The target was acylphosphatase from Burkholderiales.

Target sequence: MNPGDKNEAIECRLVRLRGRVQGVGYRDACLHHARAKGITGWVRNRADGSVEAMLQGSRRELDAMCNWLRDGVPGAWVDALELTQVPPPFDRLDRFERLPSL

Starting minibinder sequence: SPNITREELERAIENMIENLKRDLRGPGYIDFDDVIDLLRELARASGPEIRRELMAIAEEFRELVRTIGDRREIIRKMIERLEEFLRELRGQ

Modelled complex:
Amino acid sequence: MNPGDKNEAIECRLVRLRGRVQGVGYRDACLHHARAKGITGWVRNRADGSVEAMLQGSRRELDAMCNWLRDGVPGAWVDALELTQVPPPFDRLDRFERLPSL
Amino acid sequence: SPNITREELERAIENMIENLKRDLRGPGYIDFDDVIDLLRELARASGPEIRRELMAIAEEFRELVRTIGDRREIIRKMIERLEEFLRELRGQ
């Protein structure tokens, strides 16, 4: 990890992934990748067929995570990634979890 | 949270069927456990009668996965059952 990466501001993004993203192990892939990269947040299925995720980390980490979410999961096909920056202040999350779908 | 609407349920089942059909036509990446989990999630968001039916379908799918060795045959049976459920939702 480069010097200074730990000092970068933590950002929070809410993302919605549309396409062939349910039934293909997408949530578990997201969970494992986020944990491996030190990204915190959560992921869940939505009734409209989308996957929703909250991601917290540095800008660099989240840009890389979002790029991976678009095409890094075998068997998934992401038609759209809709991103909302969550402005500070926001609650810091200390892990990445799979949430119950609602 | 409010229960899902009939329209949302139909769309979710349609998406599931389409994903299963695409798996038959191309690279096979369907995760059966994830499909079964999704049915259970939809059941929990539904009223009592639909909940019972979706839970029964989820158990039926678990049994298909346990007892049938041919992945493509499992998928075909899942599609058939989901299409039957969708017809029931729509046509009574």

All structures and effects on binding described here were computed, and should be read as plausible estimates rather than measurements.

The first mutation to consider is Y29K, in a binder loop where the tyrosine lay against target P74 and G75. It was predicted to hurt binding relative to the starting design, which remained the parent. The mutant could not be placed reliably on the target. Aromatic rings stack well on proline, and a flexible, charged lysine was probably a poor substitute.

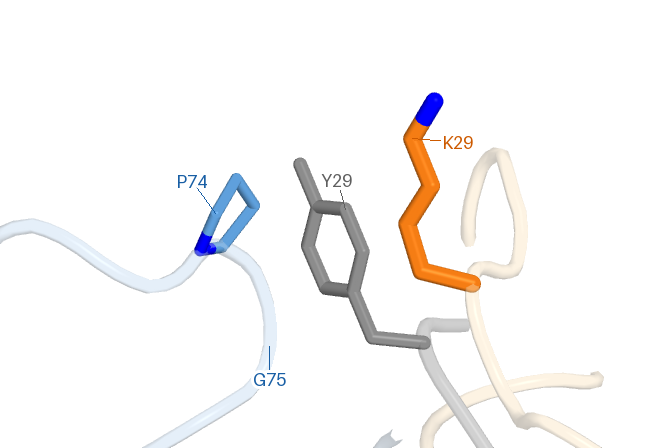
Y29K is shown beside target P74 and G75, with the old side chain in gray, the new one in orange and target residues in blue. The close-ups each come from a single predicted structure, whose polar contacts are dashed; a bond that most other predictions lack is treated as absent in the text.

In the binder's second helix, E41D shortened a glutamate that formed a salt bridge with target R27 and hydrogen bonds with target N45 and S101. With this mutation present, the binder's predicted hold loosened. No dependable binding arrangement emerged. Since the charge was conserved, the likely deficit was reach.

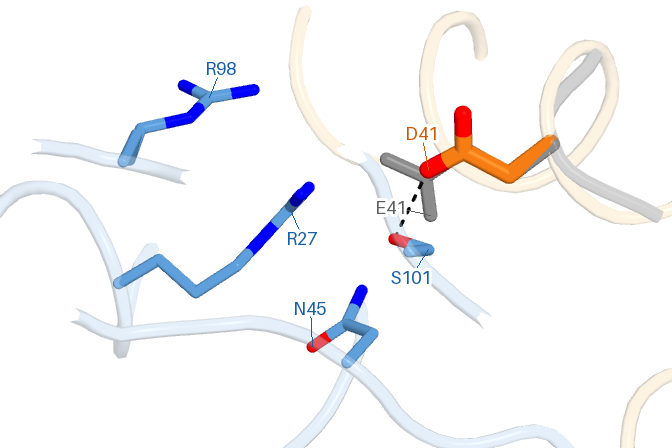
E41D is shown with target R27, N45, R98 and S101.

D34E lengthened an aspartate in the same helix that hydrogen-bonded to the backbone of target G23, V24 and G25 and paired with target R27. The mutant was expected to bind more weakly than the parent, and its position on the target was uncertain. Backbone amides in a glycine-rich loop can cradle an anion closely, and an extra methylene may have pushed the carboxylate out of register.

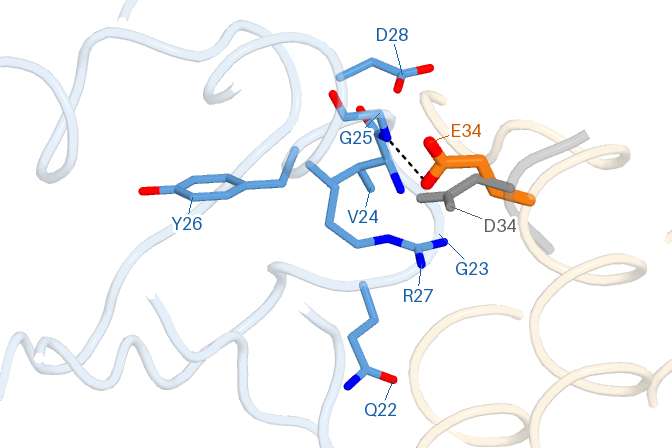
D34E is shown with the target segment from Q22 to D28.

I30V trimmed a binder loop residue that only grazed target G23 and V24. When it was introduced, the modelled complex was tighter, and this mutant became the parent. The valine kept just a marginal contact with G23, so the contacts did not explain the gain, although the smaller side chain may have let the binder loop settle more comfortably.

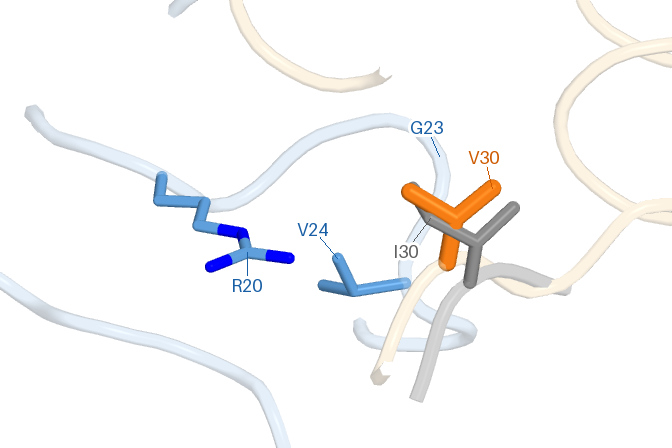
I30V is shown near target R20, G23 and V24.

L38Q placed an amide in the second helix, where the leucine had brushed target Q22 and N45. The prediction was essentially no change in binding, and the mutation was not kept. The glutamine hydrogen-bonded to Q22, while binder N15 gained hydrogen bonds to the backbone of target A47 and D48. These bonds may only have repaid the cost of taking polar groups out of water.

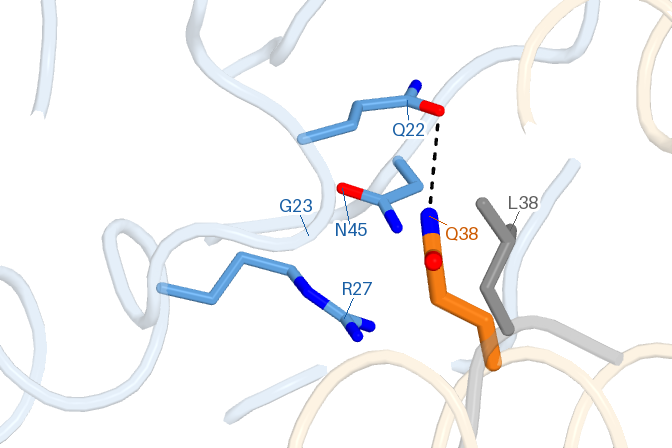
L38Q is shown with target Q22, G23, R27 and N45.

Turning to the binder's first helix, R11E reversed the charge of an arginine that rested against target D48. It was predicted to harm binding severely and was discarded. No well-defined complex was obtained, possibly because the glutamate was repelled by the nearby target aspartate.

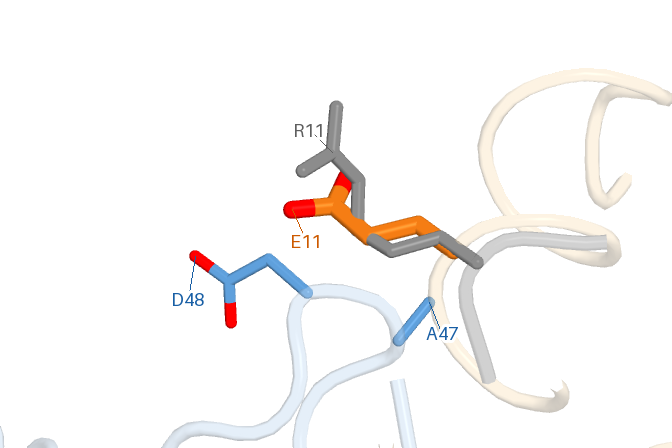
R11E is shown beside target A47 and D48.

E8R made the opposite reversal in the same helix, at a glutamate lying against target A47. With arginine in place, the computed hold on the target loosened greatly, and the parent was retained. The mutant had no reliable placement. Contact with an alanine did not readily explain so large an effect, though the arginine may have been too bulky or been repelled by binder R11, one turn away.

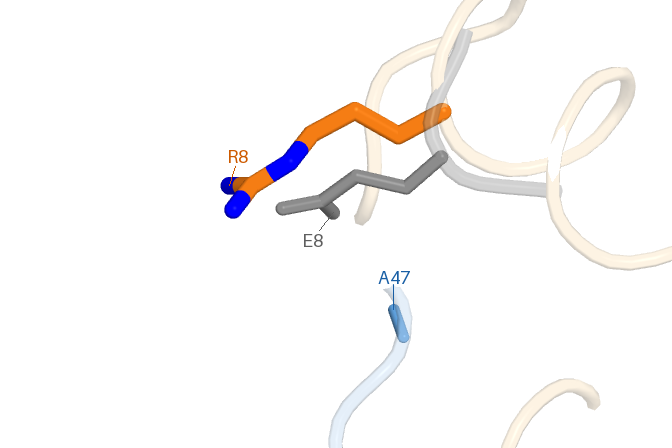
E8R is shown beside target A47.

V35I enlarged a second-helix residue that scarcely reached target G23. This mutant was expected to bind far more tightly than the parent and replaced it, carrying I30V along. The isoleucine now packed against G23. Glycine leaves its backbone accessible, and the added methyl group plausibly filled space over it or firmed up the binder locally.

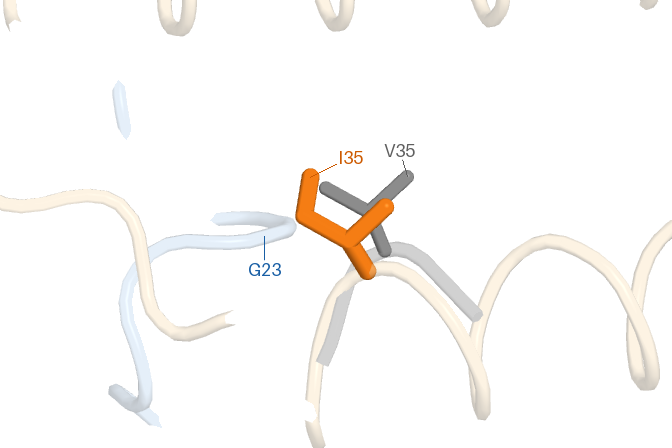
V35I is shown beside target G23.

R11E was then tried in the new parent, where the arginine had no persistent contact with the target. On its introduction the predicted complex was again much weaker, with no settled geometry, and the arginine stayed. Loss of a direct contact therefore seemed an insufficient explanation. Longer-range repulsion from target D48, or disturbance of the binder's glutamate-rich first helix, would fit both results.

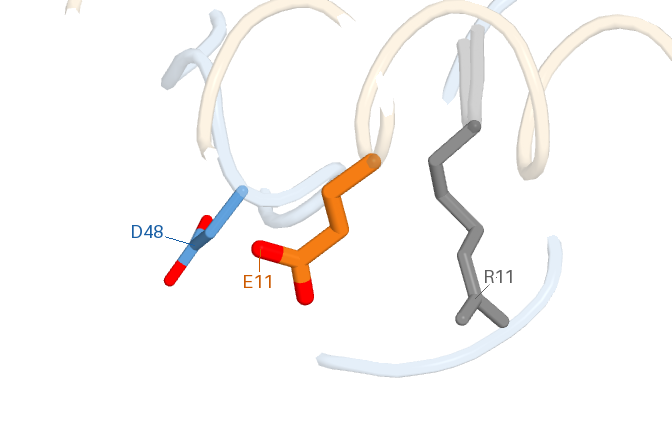
R11E is shown with target D48.

L38Q was also repeated, with the leucine still at the fringe of target Q22 and N45. This time the prediction was a loss of binding, and leucine was kept. The glutamine made only glancing contacts with target Q22, G23, R27 and N45, while binder I35 lost its packing on G23 and binder E41 its hydrogen bond to N45. The effect of glutamine apparently depended on the neighbouring side chain at position 35.

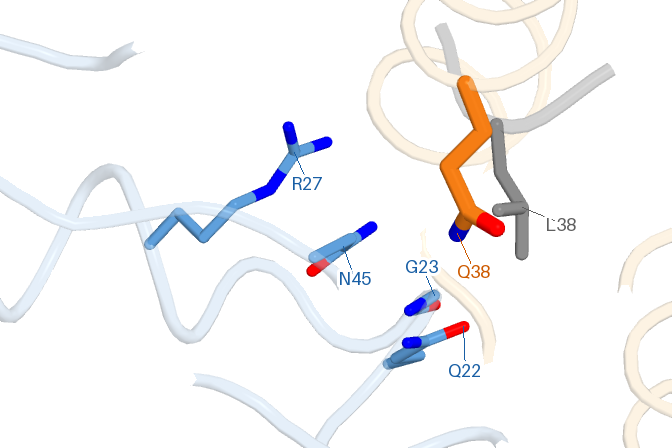
L38Q is shown among target Q22, G23, R27 and N45.

The next case, D34M, put a nonpolar side chain in place of the aspartate that engaged the target's G23 to G25 backbone and R27. It was predicted to impair binding greatly and was not adopted. The mutant found no convincing position, presumably because methionine could replace neither the hydrogen bonds nor the salt bridge.

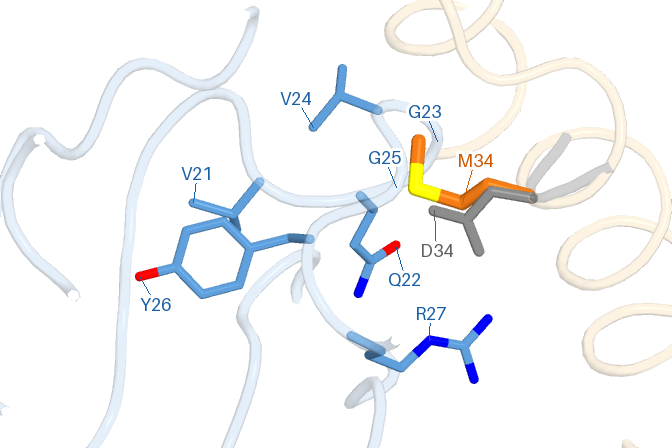
D34M is superposed on the parent's pose, with target V21 to R27.

D31N neutralized a binder loop residue that made a backbone-to-backbone hydrogen bond with target G23 and lay against target V24 and G25. With asparagine present, the modelled grip slackened sharply, and the parent stood. These contacts all persisted, although binder E41 lost its hydrogen bond to target N45. The local contacts thus left the loss unexplained, but the near-identical shapes of the two residues suggested that the negative charge mattered.

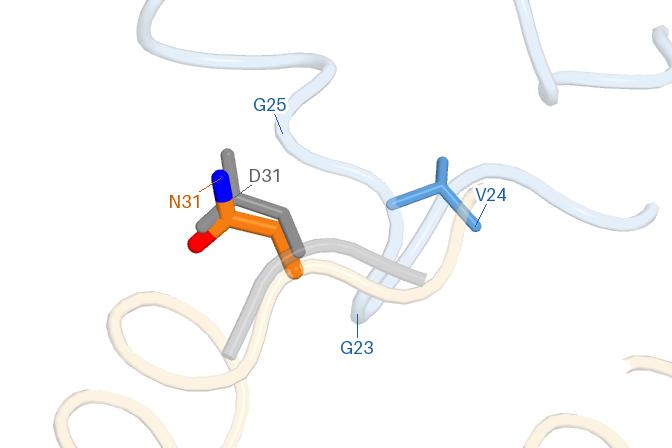
D31N is shown with target G23, V24 and G25.

Y29D substituted a small acid for the binder loop tyrosine that covered target P74 and G75. The mutant was expected to bind far more weakly than the parent and was set aside. Its placement was unresolved, as with lysine. That neither charge served here pointed to the loss of the ring's broad packing surface as the likely cause.

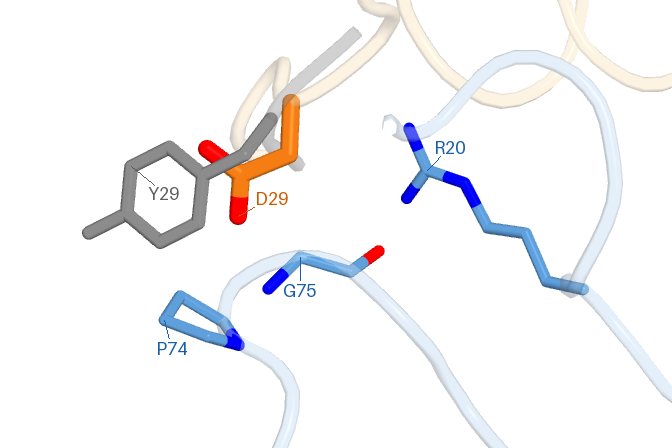
Y29D is shown with target R20, P74 and G75.

I35M exchanged the branched second-helix residue resting on target G23 for a longer, flexible one. When it was introduced, the computed complex was much tighter, and the mutant became the parent. The methionine itself only skimmed G23, but binder L38 now packed against target Q22, and binder R44 hydrogen-bonded to the backbone of target P100. Binder N19 lost its bond to the Q22 backbone, and binder E41 its contacts with target S101. The benefit may therefore have come from a reseating of the helix, with both isoleucine and methionine supplying nonpolar bulk that valine lacked.

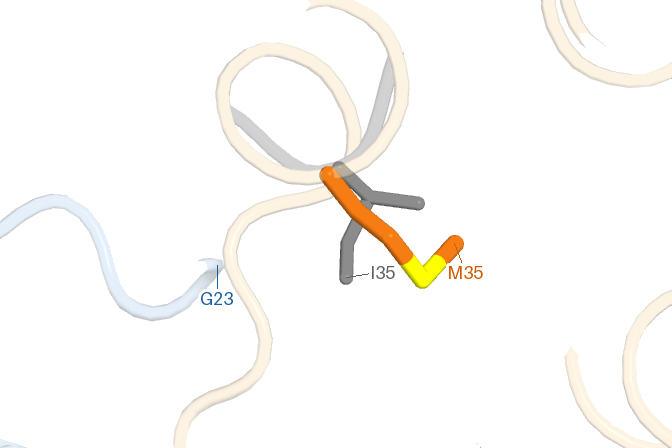
I35M is shown beside target G23.

D31K reversed the charge of the binder loop aspartate lying along target G23, V24 and G25. The prediction was a large loss of binding, and the mutation was dropped. Lysine kept the backbone bond to G23 and the contact with V24, but no longer packed on G25, and binder R44 released target P100. Gains from binder N19, M35 and E41, with target Q22, G23 and S101 respectively, did not compensate. Together with D31N, this suggested a need for the carboxylate, perhaps to complement the target's anion-binding loop or to organize the binder's own.

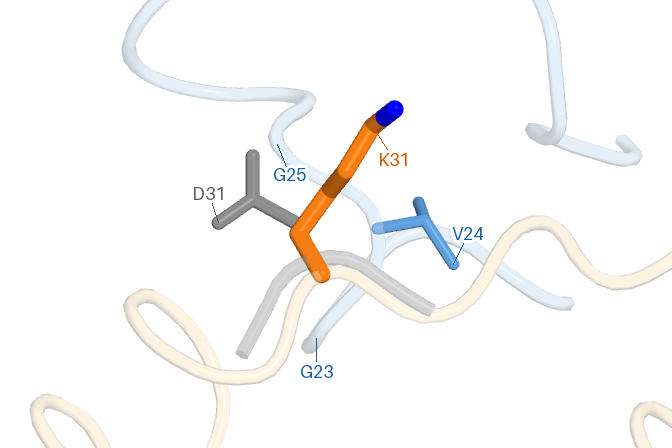
D31K is shown with target G23, V24 and G25.

Consider also D34Q, which put a neutral amide in place of the aspartate held by target R27 and the G23 to G25 backbone. It was predicted to damage binding severely, leaving the parent unchanged, and no trustworthy bound arrangement was found. Although glutamine can form hydrogen bonds, it is longer than aspartate and uncharged. Taken with glutamate and methionine, it implied that this site required both short reach and negative charge.

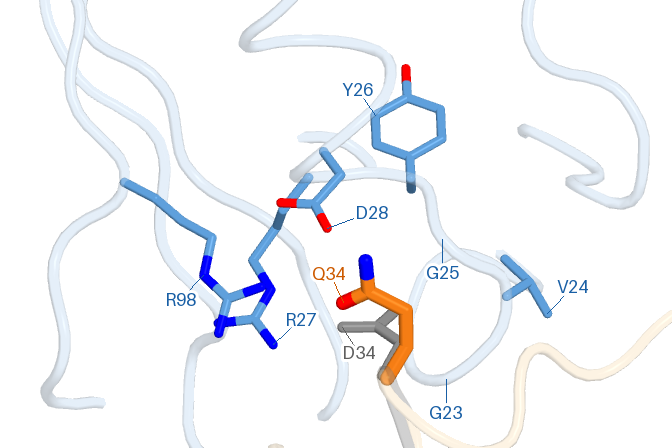
D34Q is superposed on the parent's pose, with target G23 to D28 and R98.

The best design overall carried I30V and V35M, the latter reached by way of isoleucine. It was predicted to bind far better than the starting design, and its interface was modelled with confidence.

Final sequence: SPNITREELERAIENMIENLKRDLRGPGYVDFDDMIDLLRELARASGPEIRRELMAIAEEFRELVRTIGDRREIIRKMIERLEEFLRELRGQ

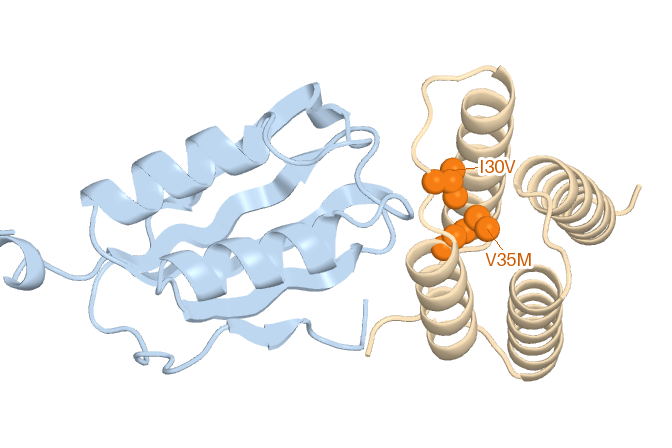
The final complex is shown with the target in pale blue, the binder in pale orange and the side chains introduced by I30V and V35M as orange spheres.

The predictions favored a binder that presented acidic side chains to the target's G23 to G25 loop and nearby arginines. Aspartate was preferred at binder position 34, where it bonded to the loop backbone and target R27, and at position 31, alongside the same loop. Position 41 favored the longer glutamate, which reached target R27 and N45. Around this polar centre, the preferred binder residues were an aromatic tyrosine at 29 against target G75, a compact valine at 30, a long nonpolar methionine at 35 and leucine at 38 against target Q22. Binder I4, N19, D37 and R44 also contacted target A47, R20, R98 and P100, respectively, but were never varied.

The predictions argued against altering the length or charge of binder D34, removing the charge of D31, shortening E41, replacing Y29 with a charged residue, or reversing the charges at E8 and R11. Glutamine at binder position 38 brought no advantage even when it added hydrogen bonds. The predicted gains all came from modest changes to nonpolar side chains next to the binder's acidic anchors.